The target is a carboxymuconolactone decarboxylase-like domain-containing protein from Streptosporangiales.

Target sequence: METVDGFGITAERQFADLWSRSVLTVKERRLLLLGLLVGQGLHDMTEVQLDVALRAGELSEAELREVAVFLTHYAGWARGAQLNGQVESLIERVRRARSDRSGPGG

Starting nanobody, numbered sequentially along its chain: QVQLVESGGGLVQAGGSLRLSCAASGSTFSIKNMGWYRQAPGKQRDFLAVIFSSGGTGYADSVKGRFTISRDNAKNTAYLQMNSLKVEDTAVYYCAADTSGLPLFSYWGQGTQVTVSS

Predicted complex (target, then binder):
């Protein structure tokens, strides 16, 4: 694999091809990827995927919380606790951003 | 319906110590687990420590040996003793509580700032 610049170009083409395949939905692939990243303790990459999924409306707040419930049982409690904090912080941050665009006082 | 209020944050020199407190109020009889997290600007919220209703504890590798979580169930209060503080410990520290019995925290405090200066 190439570096970020070269990897970015090559990886972007490879990821676009992978994510356009039809047997699994985009949502199913996102969940699969989240499981892999959490299971490997790749917290920074996990944060990126959670953010994309929530902001795009691909996964709801409730679904992200369910991901944390599920993965705590299989990835272990320590990785689950980390994921829980990332999910709740992200939800709060996105809600705050939406409230600020709609005006304070709500 | 649990409210959490952190206290004890502040400015401290590297190598120093601070003790954070988290007072719970409301439906405190339902609290099973309590935990501490931290978040530096522009970073994700990171797990630090958990204390279970049983008294068992768990720690993130980055703070093991330096930080100690404890709780006083009679006061509905959790504590985080932080020793040998480093500049990279600078963050907002959040208390969290879980009522489900799984360490999946749904109640969060407002946070308290800890700043470690060199």
């Amino acid at each position: 694999m190439e570096t970020v610049d070269g990897f970015g170009i090559t990886a972007e083409r490879q990821f676009a091809d992978l994510w356009s395949r039809s047997v699994l939905t985009v949502k199913e692939r996102r969940l699969l990827l989240l499981g892999l990243l959490v299971g490997q303790g790749l917290h920074d990459m996990t944060e990126v995927q959670l953010d994309v999924a929530l902001r795009a409306g691909e996964l709801s707040e409730a679904e992200l919380r369910e991901v944390a419930v599920f993965l705590t049982h299989y990835a272990g409690w320590a990785r689950g606790a980390q994921l829980n904090g990332q999910v709740e912080s992200l939800i709060e941050r996105v809600r705050r951003a939406r409230s600020d665009r709609s005006g304070p006082g709500g | 319906q649990v409210q959490l209020v952190e206290s004890g944050g502040g400015l401290v020199q590297a190598g120093g110590s601070l003790r954070l407190s988290c007072a719970a109020s409301g439906s405190t009889f339902s609290i099973k687990n309590m935990g501490w997290y931290r978040q530096a600007p522009g970073k994700q919220r990171d797990f630090l420590a958990v204390i279970f209703s049983s008294g068992g504890t768990g720690y993130a590798d980055s703070v093991k040996g330096r930080f100690t979580i404890s709780r006083d169930n009679a006061k509905n209060t959790a504590y985080l003793q932080m020793n040998s503080l480093k500049v990279e410990d600078t963050a907002v520290y959040y208390c969290a509580a879980d009522t489900s019995g799984l360490p999946l925290f749904s109640y969060w405090g407002q946070g308290t700032q800890v700043t470690v200066s060199s």

Every structure and binding outcome here is a computed prediction, and none has been measured experimentally.

## L102T+F105S

Both mutations lie in the nanobody's CDR3, where L102 grazes the target's H73 and F105 makes a backbone hydrogen bond to the target's N84. Is this mutant predicted to bind more tightly or more loosely than the starting design, our template?

More loosely. It has no reliable modelled pose, so new contacts cannot be read. Both side chains become smaller and more polar, and we cannot tell which change matters.

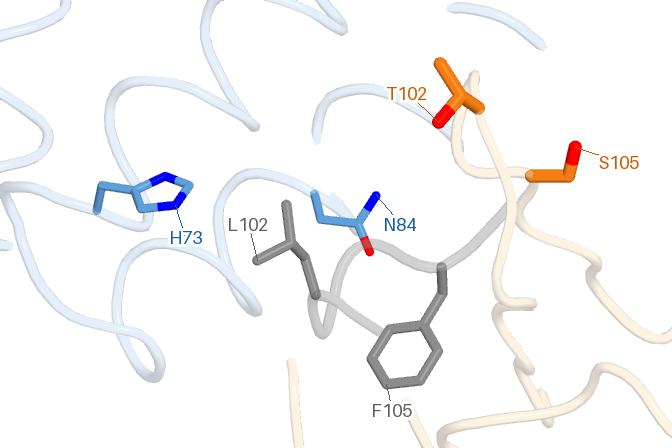
L102T+F105S laid onto the template's pose near target H73 and N84, with old side chains gray, new ones orange and target residues blue. Each close-up shows one of several predicted models, with close polar atoms joined by dashes; some don't hold up in repeat predictions, and the text doesn't count them.

## G58F

G58, in CDR2, just brushes the target's W77. In which direction does G58F push predicted binding?

Downward. A phenyl ring beside a tryptophan may sound attractive, but the mutant finds no convincing pose. Perhaps there is too little room, or the backbone needs glycine's flexibility.

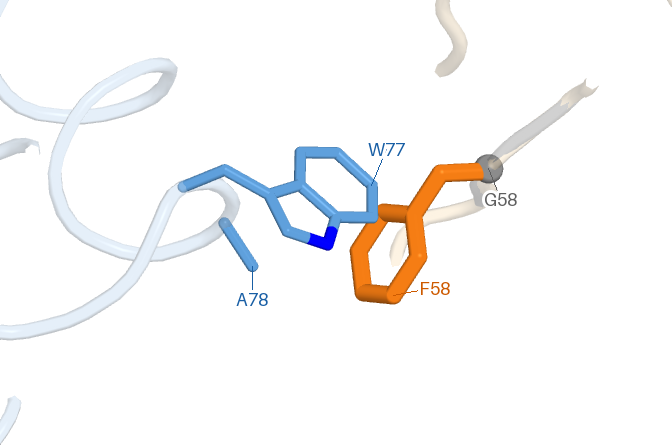
G58F laid onto the template's pose, with target W77 and A78.

## F105W

F105 hydrogen-bonds to the target's N84 through its backbone. Is F105W, with its larger ring system, expected to be a help, a hindrance or neither?

A hindrance, and the placement of the nanobody becomes uncertain. Tryptophan has the same backbone groups to offer, which suggests that the side chain's shape helps position the loop.

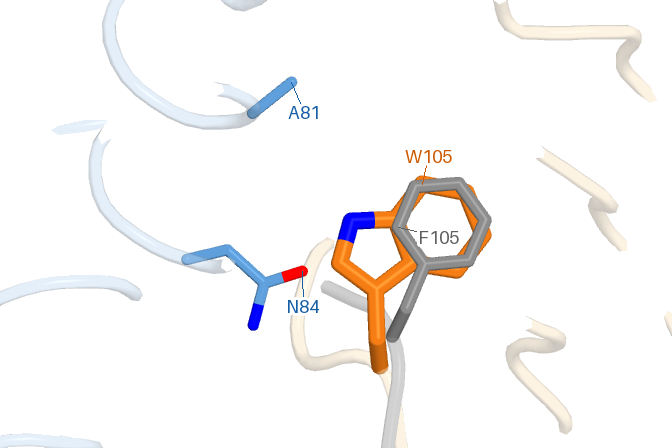
F105W laid onto the template's pose, with target A81 and N84.

## L102P

Back in the template, L102 has only a glancing contact with the target's H73. Is the L102P mutant predicted to be a stronger binder?

No, a weaker one, with no dependable pose. Proline restricts the backbone and would sit directly before the nanobody's own P103, so it may distort CDR3.

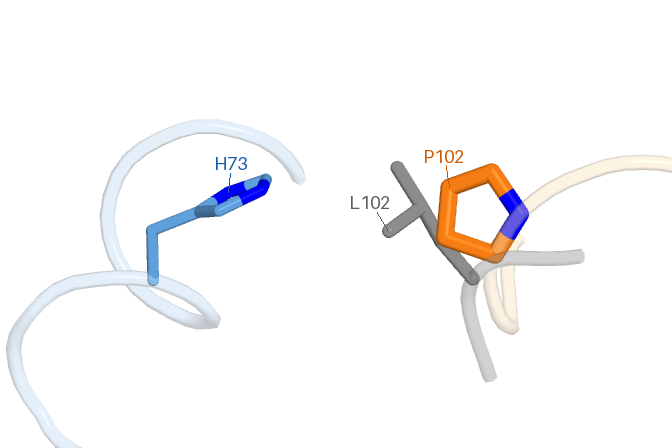
L102P laid onto the template's pose, with target H73.

## F105V

F105V keeps a hydrophobic side chain on the residue whose backbone bonds to the target's N84, but makes it small and branched. What does that do to the modelled strength of the complex?

It weakens it, leaving the binding geometry unresolved. With both a larger and a smaller replacement faring worse, hydrophobicity alone seems insufficient here.

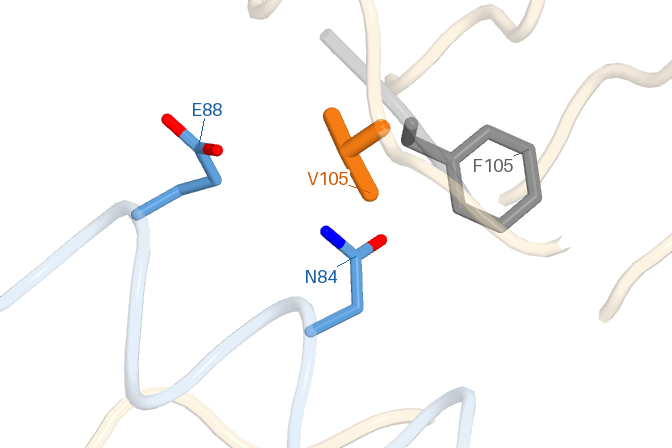
F105V laid onto the template's pose, with target N84 and E88.

## L104Y

L104, in CDR3, rests against the target's A68, V69 and N84. With L104Y, is the nanobody predicted to become less sticky toward the target?

No, it becomes far stickier in the prediction. Tyrosine keeps those contacts, extends to the target's R65 and E88, and hydrogen-bonds to E88. The nanobody's neighboring P103 also gains contact with target H73. The ring probably covers the small nonpolar side chains while the hydroxyl finds a polar partner beyond leucine's reach. This mutant becomes the template.

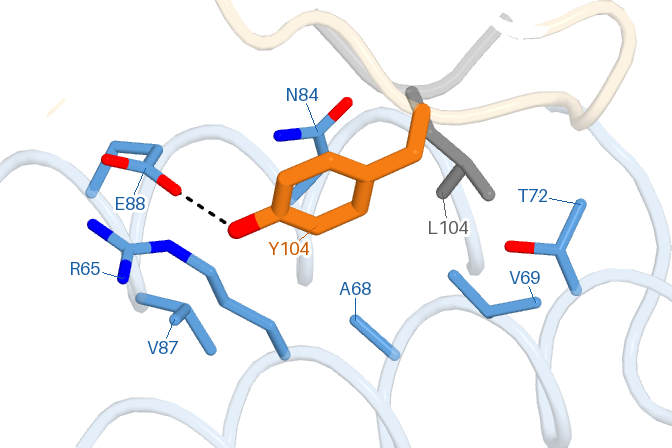
L104Y with target R65, A68, V69, T72, N84, V87 and E88.

## F105S

In the new template, F105 lies against the target's N84 as well as bonding to it through the backbone. Does F105S, now on its own, give a tighter or a looser predicted complex?

A much looser one, with no trustworthy pose. Serine removes the ring, and likely the support it gives the loop. Having Y104 next door does not make up for the loss.

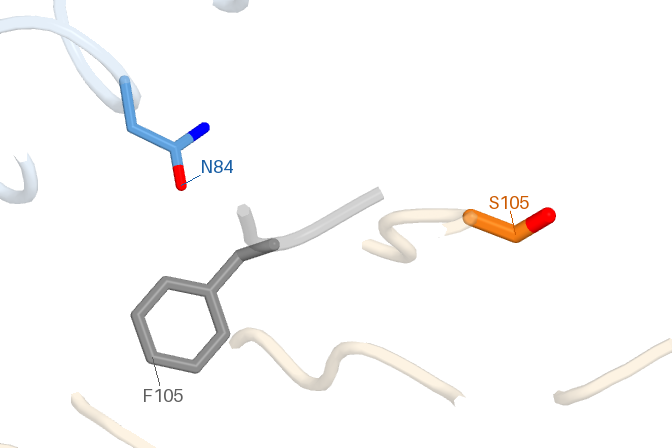
F105S laid onto the template's pose, with target N84.

## Y104D

Y104 contacts the target's R65, A68, V69, N84 and E88, with a hydrogen bond to E88. Which way does Y104D move the expected affinity?

Sharply downward, and no clear binding mode emerges. Aspartate might in principle pair with the target's R65, but it is short, covers little nonpolar surface and brings a negative charge near E88. Any of these could contribute.

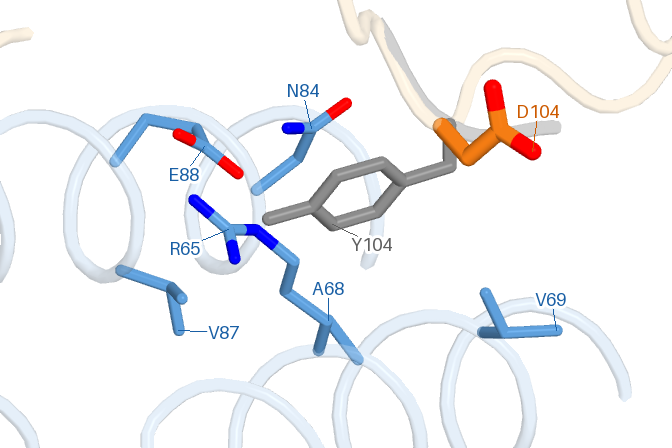
Y104D laid onto the template's pose, with target R65, A68, V69, N84, V87 and E88.

## G58S+F105Y

G58 lightly touches the target's W77, while F105 leans on the target's N84 and makes its backbone bond there. What is your verdict on G58S+F105Y for predicted binding: help, hindrance or neither?

A large hindrance. The mutant cannot be placed with confidence. Each mutation adds only a small polar group, yet both positions have already resisted other substitutions. Either could be responsible.

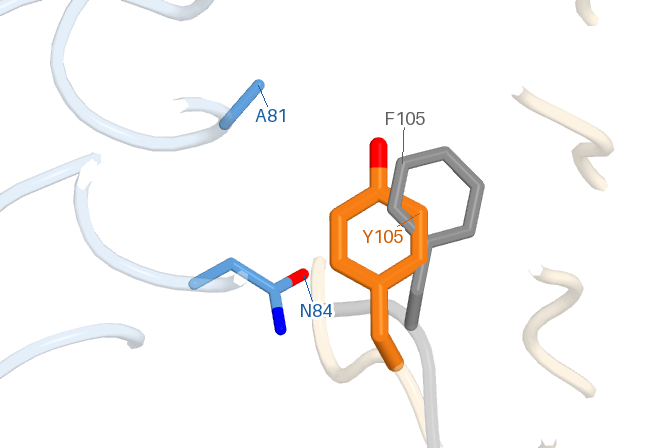
The F105Y mutation of this pair laid onto the template's pose, with target A81 and N84.

## L102E

In the current template, L102 makes only marginal contact with the target's V69. Does L102E make a stronger binder than the template in the prediction?

Yes, a stronger one. Glutamate has the same faint contact with V69 and forms no new bond to the target, so the contacts do not explain the gain. Possibly a largely exposed position suits a charged side chain better than a greasy one. L102E joins L104Y in the template.

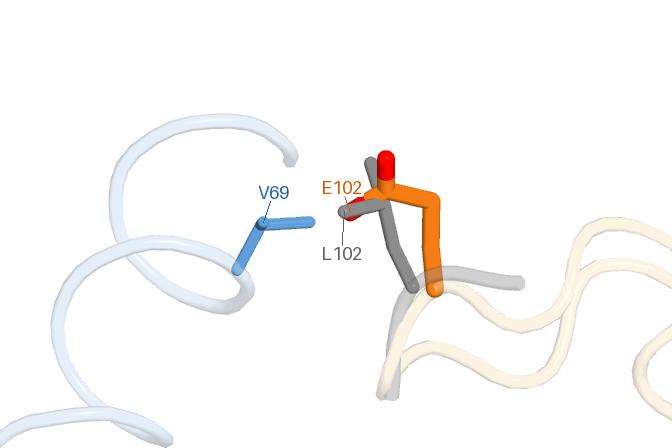
L102E with target V69.

## Y59D+Y104Q

Y59, in CDR2, skims the target's W77. Y104 spans the target's R65, A68, V69, N84 and E88 and hydrogen-bonds to the last of these. What does replacing both tyrosines, in Y59D+Y104Q, do to the computed strength of the complex?

It weakens it greatly, and the pose is no longer credible. Y104 has much more contact to lose and is the natural suspect, but this pair cannot separate the two effects.

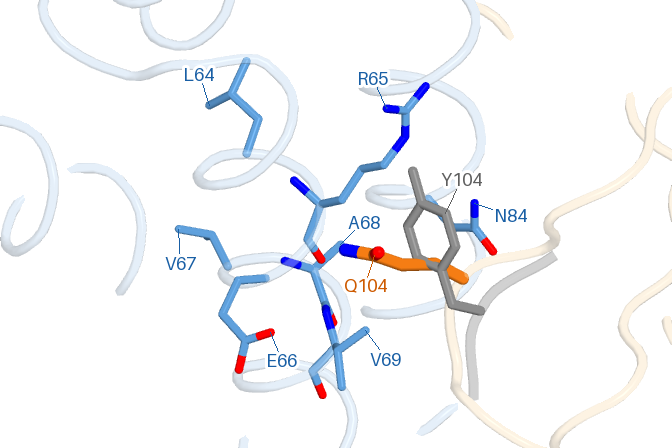
The Y104Q mutation of this pair laid onto the template's pose, with target L64 through V69 and N84.

## E102Y

E102 does little more than brush the target's V69. Would you expect E102Y to make the nanobody less sticky in the model?

It does, with far weaker predicted binding. Yet the tyrosine settles against the target's V69 and H73, making more contact than glutamate did, so the contacts give no explanation. The ring may disturb the loop, or the lost charge may matter. More contact need not mean a better design.

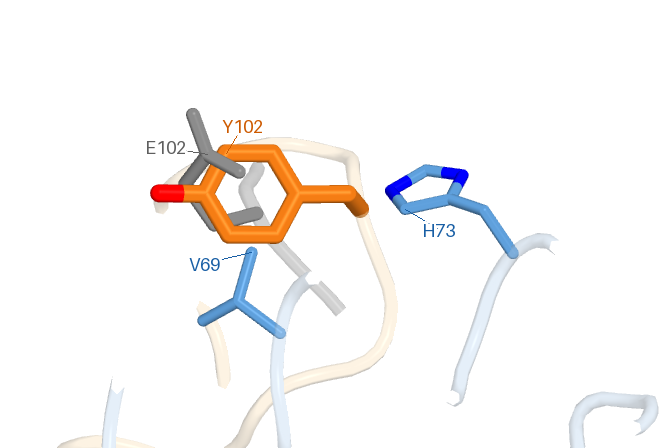
E102Y with target V69 and H73.

## Y104G

Y104G removes the whole side chain that reaches from the target's A68, V69 and N84 to R65 and E88. Is the modelled binding tighter or looser?

Far looser, without a settled pose. Glycine introduces neither charge nor bulk, so the loss suggests that tyrosine's coverage and hydrogen bond are themselves valuable. Added loop flexibility may cost something too.

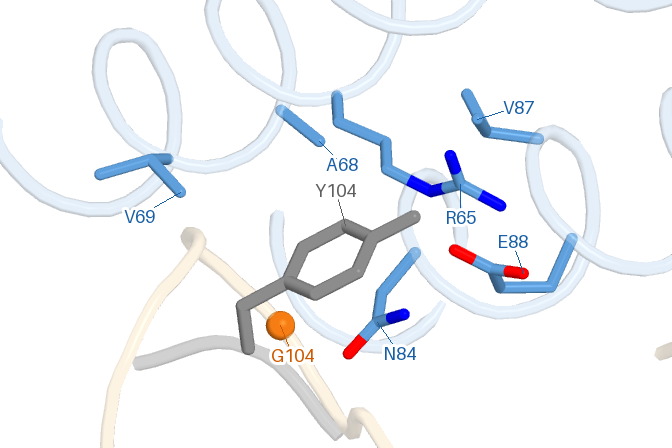
Y104G laid onto the template's pose, with target R65, A68, V69, N84, V87 and E88.

## G56D+P103L

G56, in CDR2, has no lasting contact with the target, while P103, in CDR3, sits against the target's T72 and H73. In which direction does G56D+P103L shift predicted binding?

Upward. L103 keeps the contact with T72 and trades H73 for the target's W77, while D56 still has no persistent partner. Leucine against a tryptophan ring is a plausible hydrophobic gain, but neither mutation is tried alone, so the credit belongs to the pair. Both enter the template.

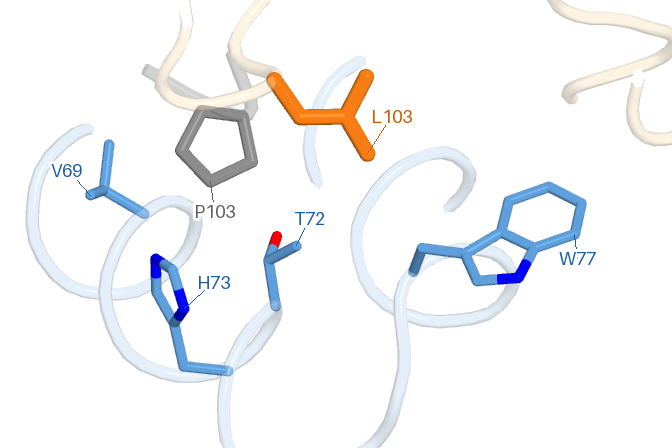
The P103L mutation of this pair, with target V69, T72, H73 and W77.

## Y104G with D56 and L103

In this template, Y104 still contacts the target's R65, A68, V69, N84 and E88 and keeps its hydrogen bond to E88. In these new surroundings, is Y104G predicted to help, hinder or do neither?

It hinders, again by a wide margin. This time the mutant does have a pose, in which G104 only grazes the target's V69 and N84. The contacts with R65, A68 and E88 are gone, and the other mutations evidently cannot replace them.

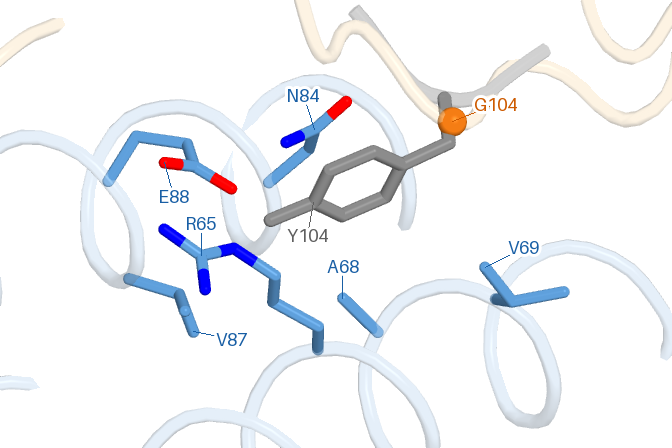
Y104G with target R65, A68, V69, N84, V87 and E88.

## Y104Q

Y104Q puts a flexible, neutral amide in place of the tyrosine that covers the target's patch around A68 and V69 and bonds to E88. Is this mutant computed to bind more strongly than the template?

No, more weakly, although the drop is smaller than with glycine. Q104 lies against the target's V69 but loses the other contacts, including the hydrogen bond. Being able to donate such a bond is apparently not enough without tyrosine's reach and flat surface.

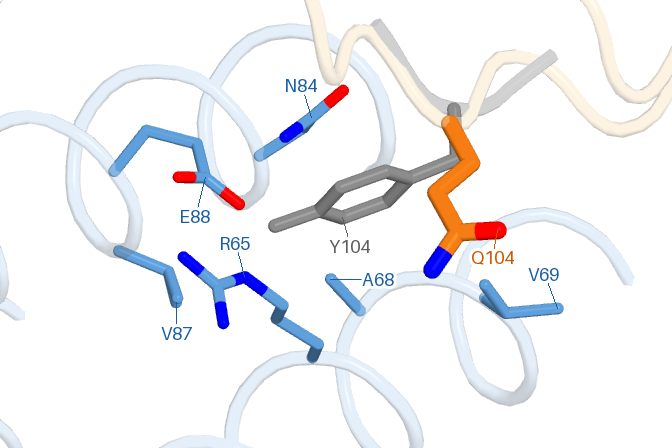
Y104Q with target R65, A68, V69, N84, V87 and E88.

## What this target wants

The best design carries G56D+L102E+P103L+L104Y. It has a confidently modelled interface and is predicted to bind far better than the starting nanobody.

Its sequence: QVQLVESGGGLVQAGGSLRLSCAASGSTFSIKNMGWYRQAPGKQRDFLAVIFSSGDTGYADSVKGRFTISRDNAKNTAYLQMNSLKVEDTAVYYCAADTSGELYFSYWGQGTQVTVSS

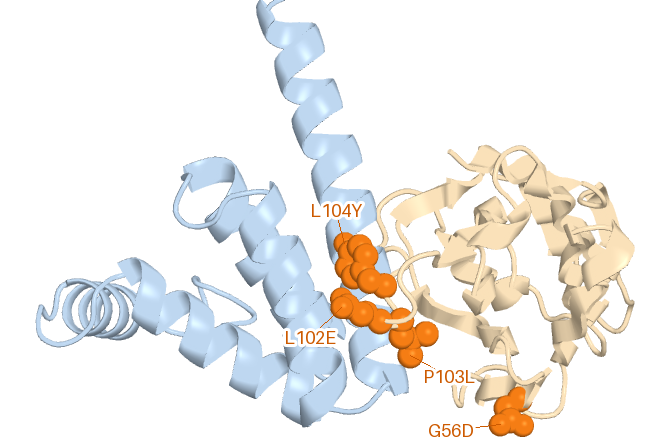
The whole final complex, with the target pale blue, the nanobody pale orange and side chains that differ from the start as orange spheres.

Much of the modelled interface with the target's helices comes from the nanobody's framework. Y37 lies against target A81 and G85 and hydrogen-bonds to the A81 backbone. F47 covers target W77, A81 and Q82, and W108 meets target G85 and E88. Among the polar framework residues, Q39 bonds to target S89, Q44 to target D44, and R45 forms a salt bridge with target E92. The target's Q82 hydrogen-bonds with the nanobody's D46 and the backbones of R45 and F47. These positions, like CDR2's V50 against target W77, are never mutated, so their importance is inferred from contacts alone.

In CDR3, the predictions most clearly favor tyrosine at 104, with a ring to cover target A68 and V69 and a hydroxyl to reach E88. Leucine, glutamine, aspartate and glycine all fare worse. They favor phenylalanine at 105, beside target N84, over tryptophan, valine or serine. At 102, which has little contact, they prefer glutamate to leucine and disfavor proline and tyrosine. Leucine at 103, against target T72 and W77, is favored together with aspartate at 56. In CDR2, the predictions argue for keeping glycine at 58 and against placing a bulky ring there.